# Editing a minibinder against a HicB family antitoxin

The starting design was a helical minibinder of 68 residues, modelled against a bacterial HicB family antitoxin from a toxin-antitoxin system. The target sequence may represent just one domain of that protein.

Target: MKKNSDYYFKLPWSYRIEWSDIDNCFLGSIEELEENMTCGETPEEVLANLKDALKSYILTSLKTGLEIPEPVKLSNYKGNITYRTTPEKHYKIAKKASAKGKSINKYIDEVLEKDIA

Starting design: MTERAAYYRLGGKKVGMLPLLMKIAKKQGNTEAYERLRRFHEKFKANPYRYAREIERVVEEGERELVN

Modelled complex:
Amino acid sequence: MKKNSDYYFKLPWSYRIEWSDIDNCFLGSIEELEENMTCGETPEEVLANLKDALKSYILTSLKTGLEIPEPVKLSNYKGNITYRTTPEKHYKIAKKASAKGKSINKYIDEVLEKDIA
Amino acid sequence: MTERAAYYRLGGKKVGMLPLLMKIAKKQGNTEAYERLRRFHEKFKANPYRYAREIERVVEEGERELVN
Repeated sequence: MKKNSDYYFKLPWSYRIEWSDIDNCFLGSIEELEENMTCGETPEEVLANLKDALKSYILTSLKTGLEIPEPVKLSNYKGNITYRTTPEKHYKIAKKASAKGKSINKYIDEVLEKDIA
Repeated sequence: MTERAAYYRLGGKKVGMLPLLMKIAKKQGNTEAYERLRRFHEKFKANPYRYAREIERVVEEGERELVN
């Protein structure tokens, strides 16, 4: 059964609305969609514009067969990540982790934390 | 009003359609439409006031060409 526009519109999209002193307006975006931003004089205006833009994005994507990115929800993740790499890189990672007295998982987590925090 | 705010305020939801239409053109292999839209998008980002009246026409033309 195909997912319809109502399915996509009701997904838990992350609407972001913030005041910009530099732009002297409220800026809005949908985190999951590239370059889908707007501004307005009130948060309500911005939210309405974002929802209209989302509907247009969904309807056009469905009509043309583009894949629609679905919002990320924390509840969908168990904390397991499968990483596949070359034997040489795997060895280098293990050596670096061991030099620091850490498991491979702990070492990777520390490196990534700097970027994702 | 900054160039960034002008970009979003003048384009509204029509600006959001430019990246989408570019993705559609790329998926269809329509290189000519893709390049035309990309060049307009760059011009609009650089000078929203100069191109503010053209954004609606460009998006509507792109929709007719690519979304039918």

The binder's first helix lay across the target's strands and nearby loops. Binder T2, R4 and A5 gathered around target D23, with T2 donating or accepting a hydrogen bond and R4 forming a salt bridge. Binder Y8 rested on target M37 and T38, while binder R9 lay against C39 and paired with E41.

The second helix followed a target helix and its neighbouring loops. Binder M17 and L20 met target T60, with L20 also reaching Y57, and binder I24 and K27 covered target L66. Binder P19 and K23 faced target E35 and E34, respectively. From the fourth helix, binder V67 touched target T60, K63 and T64.

Every structure and binding outcome here was computed, and nothing was tested experimentally. Each candidate was made by editing the running best, and all edits refer to binder positions.

## Y8->H

Y8->H, in the first helix, left predicted binding about unchanged. Histidine lay against target M37 and T38 just as tyrosine had, suggesting that a smaller aromatic ring could cover this strand surface. The running best kept Y8.

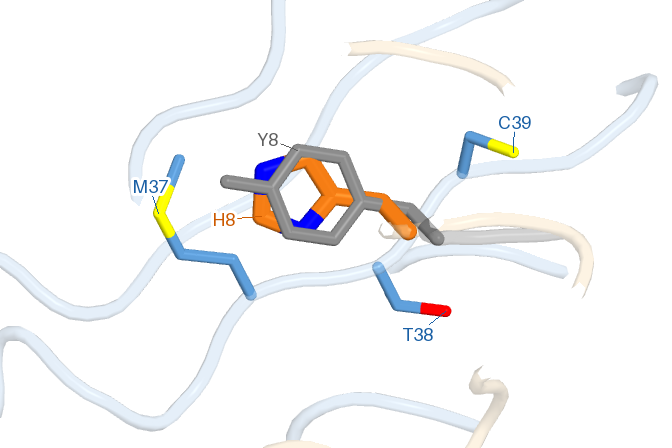
Y8->H is shown with target M37, T38 and C39, with the old side chain in gray, the new one in orange and target residues in blue. The close-ups each come from a single predicted structure, whose polar contacts are dashed; the text follows the consensus of the predictions, so the two can differ.

## I24->V

The candidate with I24->V, in the second helix, outperformed the starting design in silico. Valine is one carbon smaller but still reached target T64 and L66. Elsewhere, binder K27 gained contact with target G65, and binder V67 lost contact with T60. The smaller side chain may have let the helix settle more comfortably, although the contacts gave no clear cause. This became the running best.

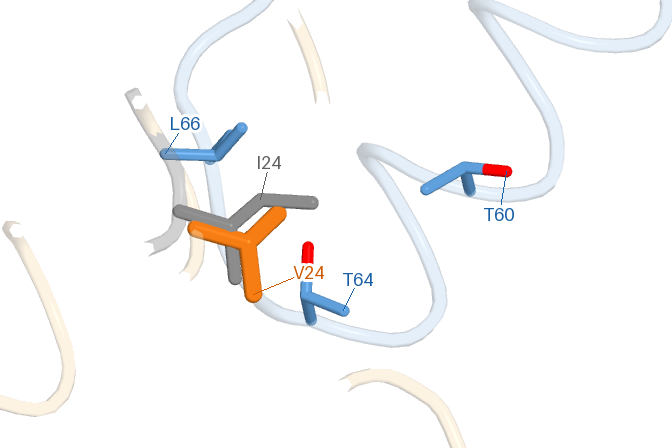
I24->V is shown with target T60, T64 and L66.

## V24->A

Trimming the same position with V24->A made no appreciable difference in silico. Alanine retained target T64 but fell short of target L66, which binder L20 now touched, and binder M17 picked up target S56. These neighbours may have compensated for the missing bulk. Valine stayed.

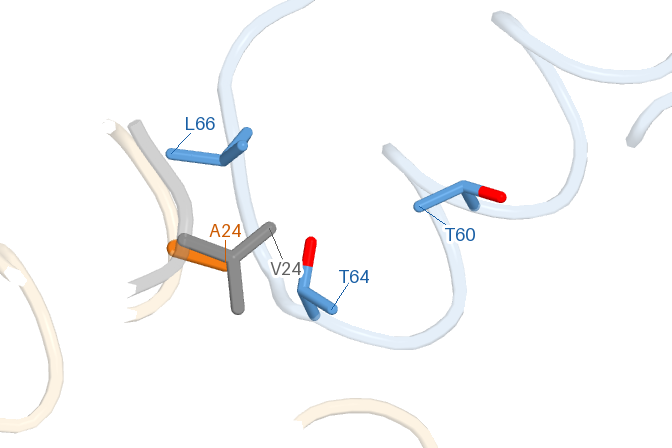
V24->A is shown with target T60, T64 and L66.

## K13->Y and K27->L

Together, K13->Y and K27->L in the second helix performed on a par with the running best in silico. Binder K13 had formed a salt bridge with target D52, whereas tyrosine lay against A53 and S56. Leucine at position 27 kept target L66 but lost G65, and binder M17 gained target S56. New packing may have offset the lost charge pair, but the separate effects were unknown. Neither edit was kept.

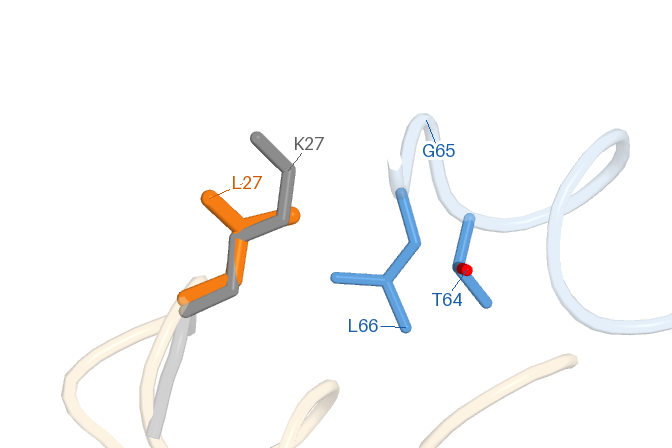
K27->L is shown with target T64, G65 and L66.

## L66->I

Predicted binding held steady with L66->I in the binder's fourth helix. The leucine had only grazed target T64, and isoleucine made no lasting contact with the target. Binder A5 also lost contact with target D23. Position 66 appeared to contribute little directly to the interface, and leucine remained.

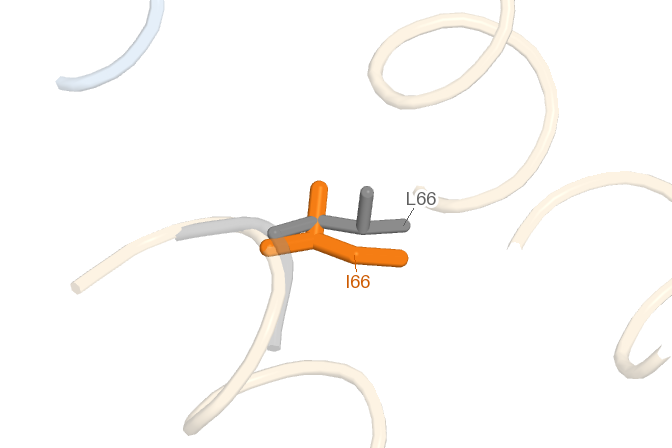
L66->I is shown on the binder, with no target residue near enough to be drawn.

## K13->N

The K13->N candidate matched the running best in silico. The short, neutral asparagine gave up the salt bridge to target D52 and only brushed N49, D52 and A53. That bridge therefore seemed dispensable, perhaps because exposed charges can be solvated by water about as well as by each other. K13 was retained.

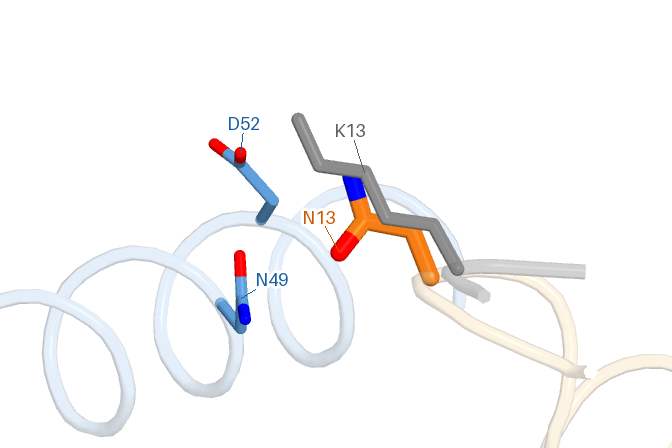
K13->N is shown with target N49 and D52.

## K13->F and K27->E

Combining K13->F with K27->E was predicted to diminish binding. Phenylalanine traded the salt bridge with target D52 for contact with A53 and S56, as tyrosine had done. Glutamate at position 27 lost target G65 and kept only a faint contact with target L66.

Since other residues had been tolerated at position 13, suspicion fell on the glutamate, whose short, charged side chain is a poor cover for leucine. It was never tested alone, however. Both edits were discarded.

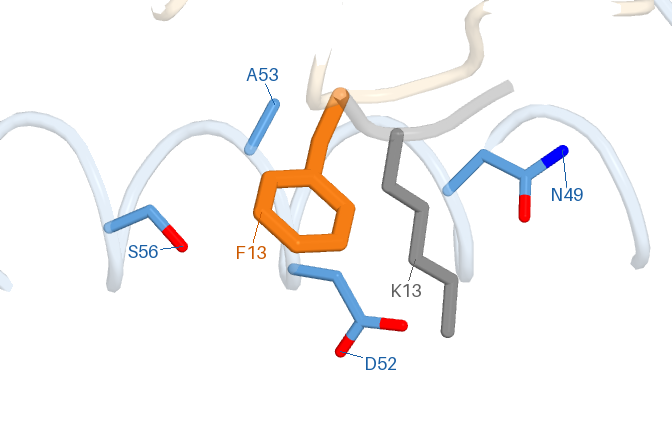
K13->F is shown with target N49, D52, A53 and S56.

## K23->M

K23->M, in the second helix, neither boosted nor diminished predicted binding. In the running best, this lysine lay against target L66, and methionine did the same. A flexible, nonpolar chain could apparently stand in for the hydrocarbon part of lysine in this arrangement. The edit was not carried forward.

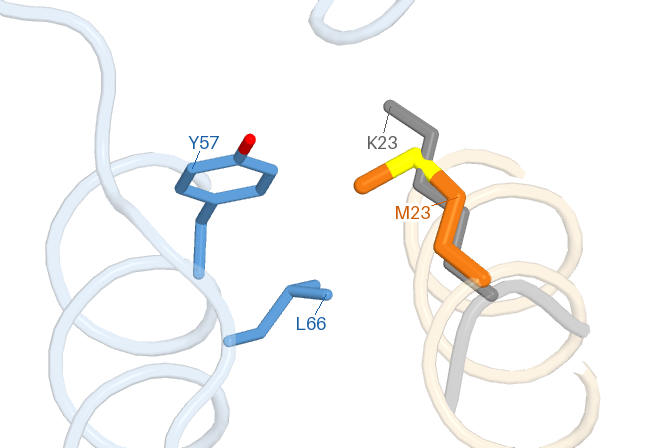
K23->M is shown with target Y57 and L66.

## P19->L

P19->L was predicted to boost binding. Both residues lay against target E35, but other contacts appeared: binder R9 formed a salt bridge with target E41, K13 hydrogen-bonded to target S56, and M17 touched S56 too.

Proline lacks the backbone NH used in helical hydrogen bonding, so replacing it may have regularized the second helix and seated its neighbours better. The candidate became the running best.

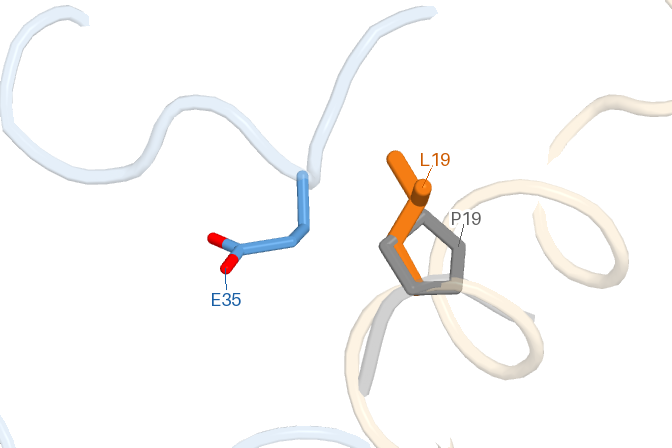
P19->L is shown with target E35.

## Y8->E

With Y8->E, the design underperformed the running best in silico. Tyrosine had covered target L27, M37, T38 and C39, while glutamate only skimmed D23, L27, M37 and C39. Binder R9 gained target C25, but binder M17 lost T60.

A negative charge probably suited this largely nonpolar patch poorly, especially with target D23 nearby. Together with the tolerated histidine, this pointed to a preference for a ring, and Y8 stayed.

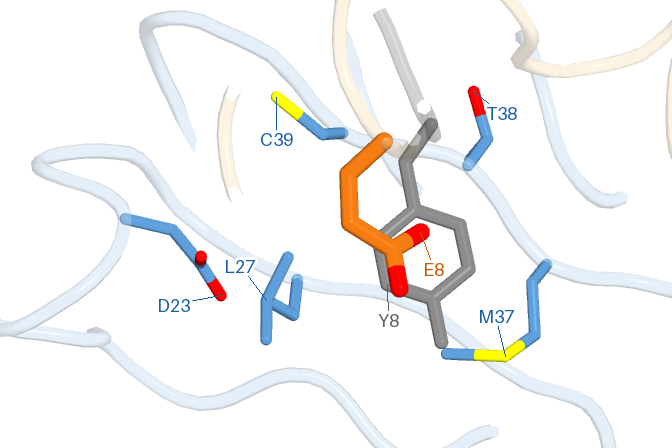
Y8->E is shown with target D23, L27, M37, T38 and C39.

## L19->M

Little changed in silico with L19->M. Methionine lay against target E35 just as leucine had. Both residues favor helices, which fitted the idea that the earlier gain came from removing proline. Leucine remained in the running best.

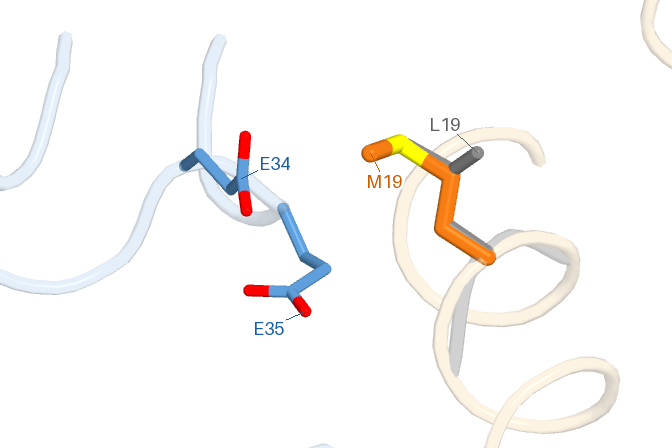
L19->M is shown with target E34 and E35.

## G16->T

G16->T, in the second helix, gave a candidate that outperformed the running best in silico. Glycine had scarcely reached target E35. Threonine hydrogen-bonded to the backbone of that residue and nestled against E35, A53 and Y57, although binder K13 lost its hydrogen bond to target S56.

Threonine offers both a hydroxyl and a methyl group, so it plausibly filled a small gap bordered by polar backbone and nonpolar side chains. The edit was carried forward.

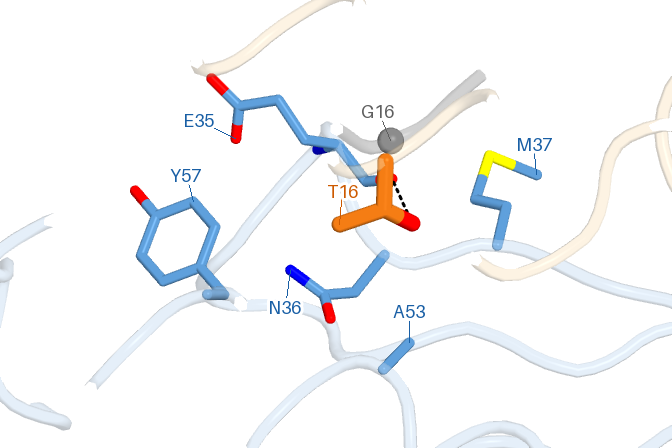
G16->T is shown with target E35, N36, M37, A53 and Y57.

## R4->K

The edit R4->K, in the first helix, was predicted to diminish binding. Lysine still touched target D23 but did not form arginine's salt bridge. Positive charge alone was apparently insufficient, perhaps because arginine reaches farther and its flat guanidinium group fits a carboxylate well. R4 was retained.

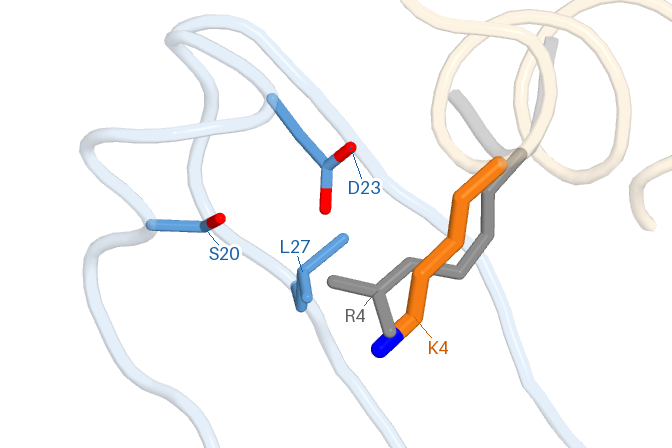
R4->K is shown with target S20, D23 and L27.

## L20->N

L20->N, in the second helix, underperformed in silico by a wide margin. Leucine had sat among target Y57, T60 and L66. Asparagine kept Y57 and hydrogen-bonded to S61, but lost T60 and L66. Binder T16 also lost its hold on target E35 and A53, including the backbone hydrogen bond, while binder K13 regained its bond to S56.

The new hydrogen bonds seemed poor compensation for removing a hydrophobic anchor and disturbing its neighbour. The running best kept L20.

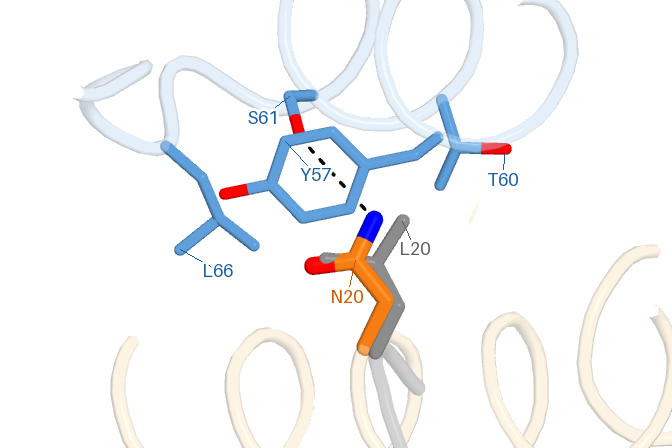
L20->N is shown with target Y57, T60, S61 and L66.

## E3->Q and L21->F

The pairing of E3->Q in the first helix with L21->F in the second was predicted to boost binding. Neither residue at position 3 made lasting contact with the target. Phenylalanine at position 21 reached target T60, which leucine had not. Binder K13 also hydrogen-bonded to target S56, and binder K23 gained contact with E35.

The ring may have extended the packing around T60, while losing a negative charge may have helped near an acidic target surface. Neither effect was isolated, and both edits entered the running best.

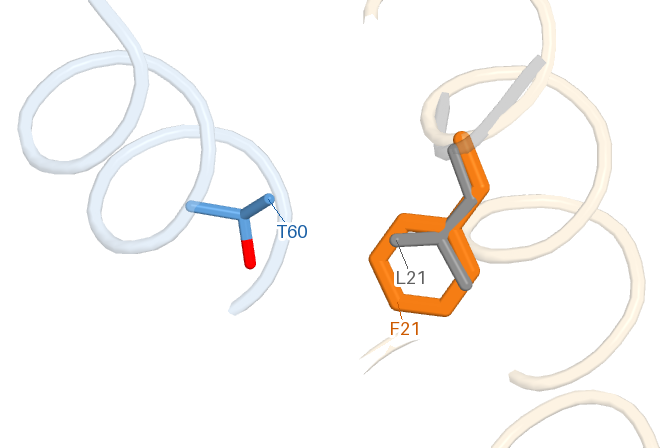
L21->F is shown with target T60.

## L20->M and K23->E

The candidate carrying L20->M and K23->E underperformed in silico. Methionine preserved leucine's contacts with target Y57, T60 and L66 and added S61. Binder K23 had by now formed a salt bridge with target E35, whereas glutamate lay against target L66 instead.

Binder Y8 gained target L27, and R9 paired with E45. However, binder T2 lost target I22, K13 lost its bond to S56, and T16 lost its packing against E35. Repulsion from target E34 and E35 was a plausible cause, though methionine could also have contributed. Neither edit was kept.

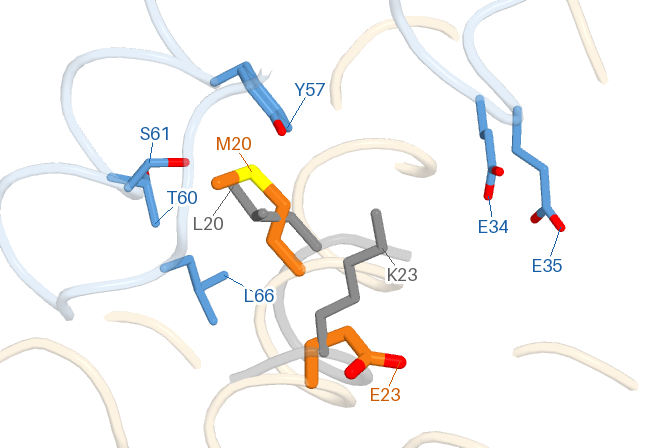
L20->M and K23->E are shown with target E34, E35, Y57, T60, S61 and L66.

## R4->V and K23->Q

Predicted binding diminished when R4->V was combined with K23->Q. Valine touched target D23 without a salt bridge, and glutamine replaced the salt bridge to target E35 with a hydrogen bond. Binder N68 gained a hydrogen bond to target K63.

The result agreed with the earlier cost of replacing R4, but the glutamine's share could not be separated. The running best was unchanged.

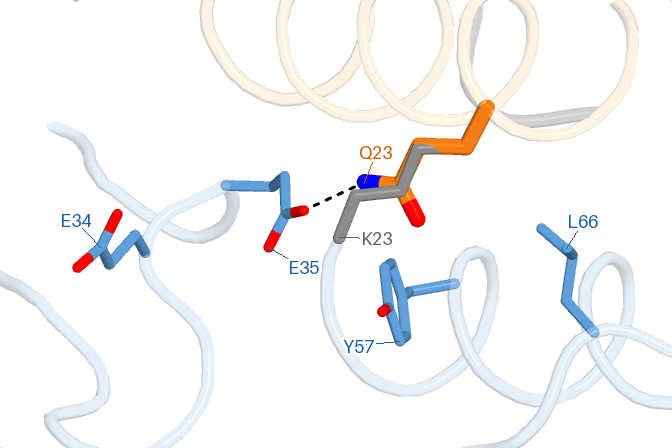
K23->Q is shown with target E34, E35, Y57 and L66.

## M17->F and L66->A

M17->F in the second helix, together with L66->A in the fourth, was predicted to diminish binding sharply. Phenylalanine met target S56 and T60 as methionine had, and alanine, like leucine, only grazed target T64. Binder K13 lost its bond to target S56, and T16 lost A53. Binder K27 left target L66 and hydrogen-bonded to the backbone of G65.

The edited residues' own contacts did not explain so large a drop. A rigid ring may have displaced the second helix, or alanine may have weakened the binder's internal packing. Both edits were dropped.

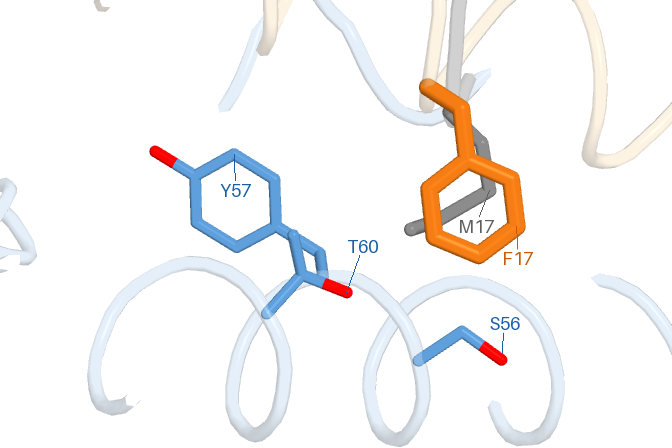
M17->F is shown with target S56, Y57 and T60.

## A5->Y and V24->R

A5->Y in the first helix and V24->R in the second together underperformed badly in silico. Tyrosine lay against target C25 and C39, giving up alanine's contact with D23. Arginine stayed beside target T64 and hydrogen-bonded to its backbone, but lost target L66.

Binder R9, F21 and K23 gained contacts with target E45, T64 and L66, respectively, while binder K13 lost D52, A53 and S56. Two much larger side chains may have shifted the binder across the surface, though neither could be blamed individually. Neither was retained.

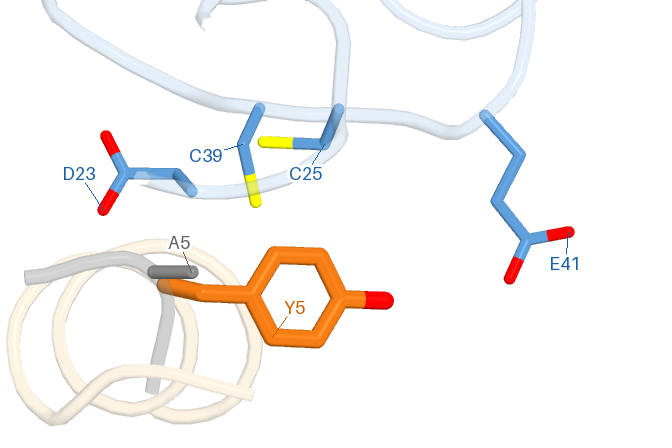
A5->Y is shown with target D23, C25, C39 and E41.

## The overall best design

The overall best carried E3->Q, G16->T, P19->L, L21->F and I24->V. It far outperformed the starting design in silico, and its interface was predicted with confidence.

Final design: MTQRAAYYRLGGKKVTMLLLFMKVAKKQGNTEAYERLRRFHEKFKANPYRYAREIERVVEEGERELVN

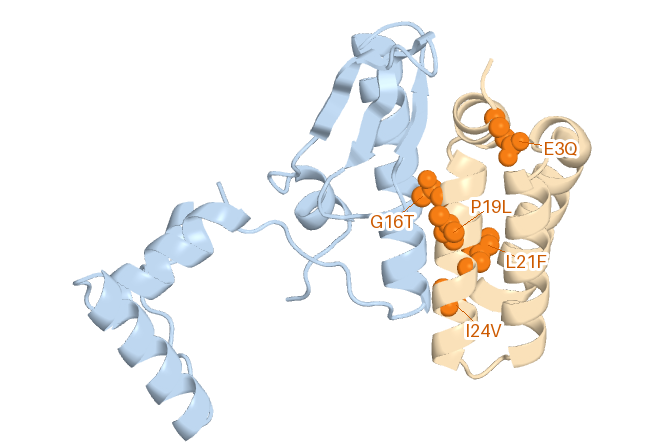
The whole final complex is shown with the target in pale blue, the binder in pale orange and the side chains that differ from the start as orange spheres.

## What this target wants from a binder

The predictions favored an interface built around the binder's second helix. Leucine at position 20 anchored it among target Y57, T60 and L66, and threonine at 16 combined close packing with a hydrogen bond to the target's E35 backbone. Position 19 suited a helix-forming leucine or methionine, and position 24 a small nonpolar valine or alanine. Binder M17 and F21 both met target T60, although F21 was only tested alongside Q3.

In the first helix, the predictions favored arginine at position 4 to pair with target D23, and tyrosine or histidine at 8 over the strand surface around target M37. Binder positions 13 and 23 each tolerated a neutral replacement in earlier designs, so their final salt bridges were less clearly needed.

The predictions argued most directly against asparagine at 20, glutamate at 8, lysine at 4, proline at 19 and glycine at 16. Paired edits also suggested caution with glutamate at 23 or 27, bulkier residues at 5, 17 or 24, and alanine at binder position 66, though their individual costs remained unknown.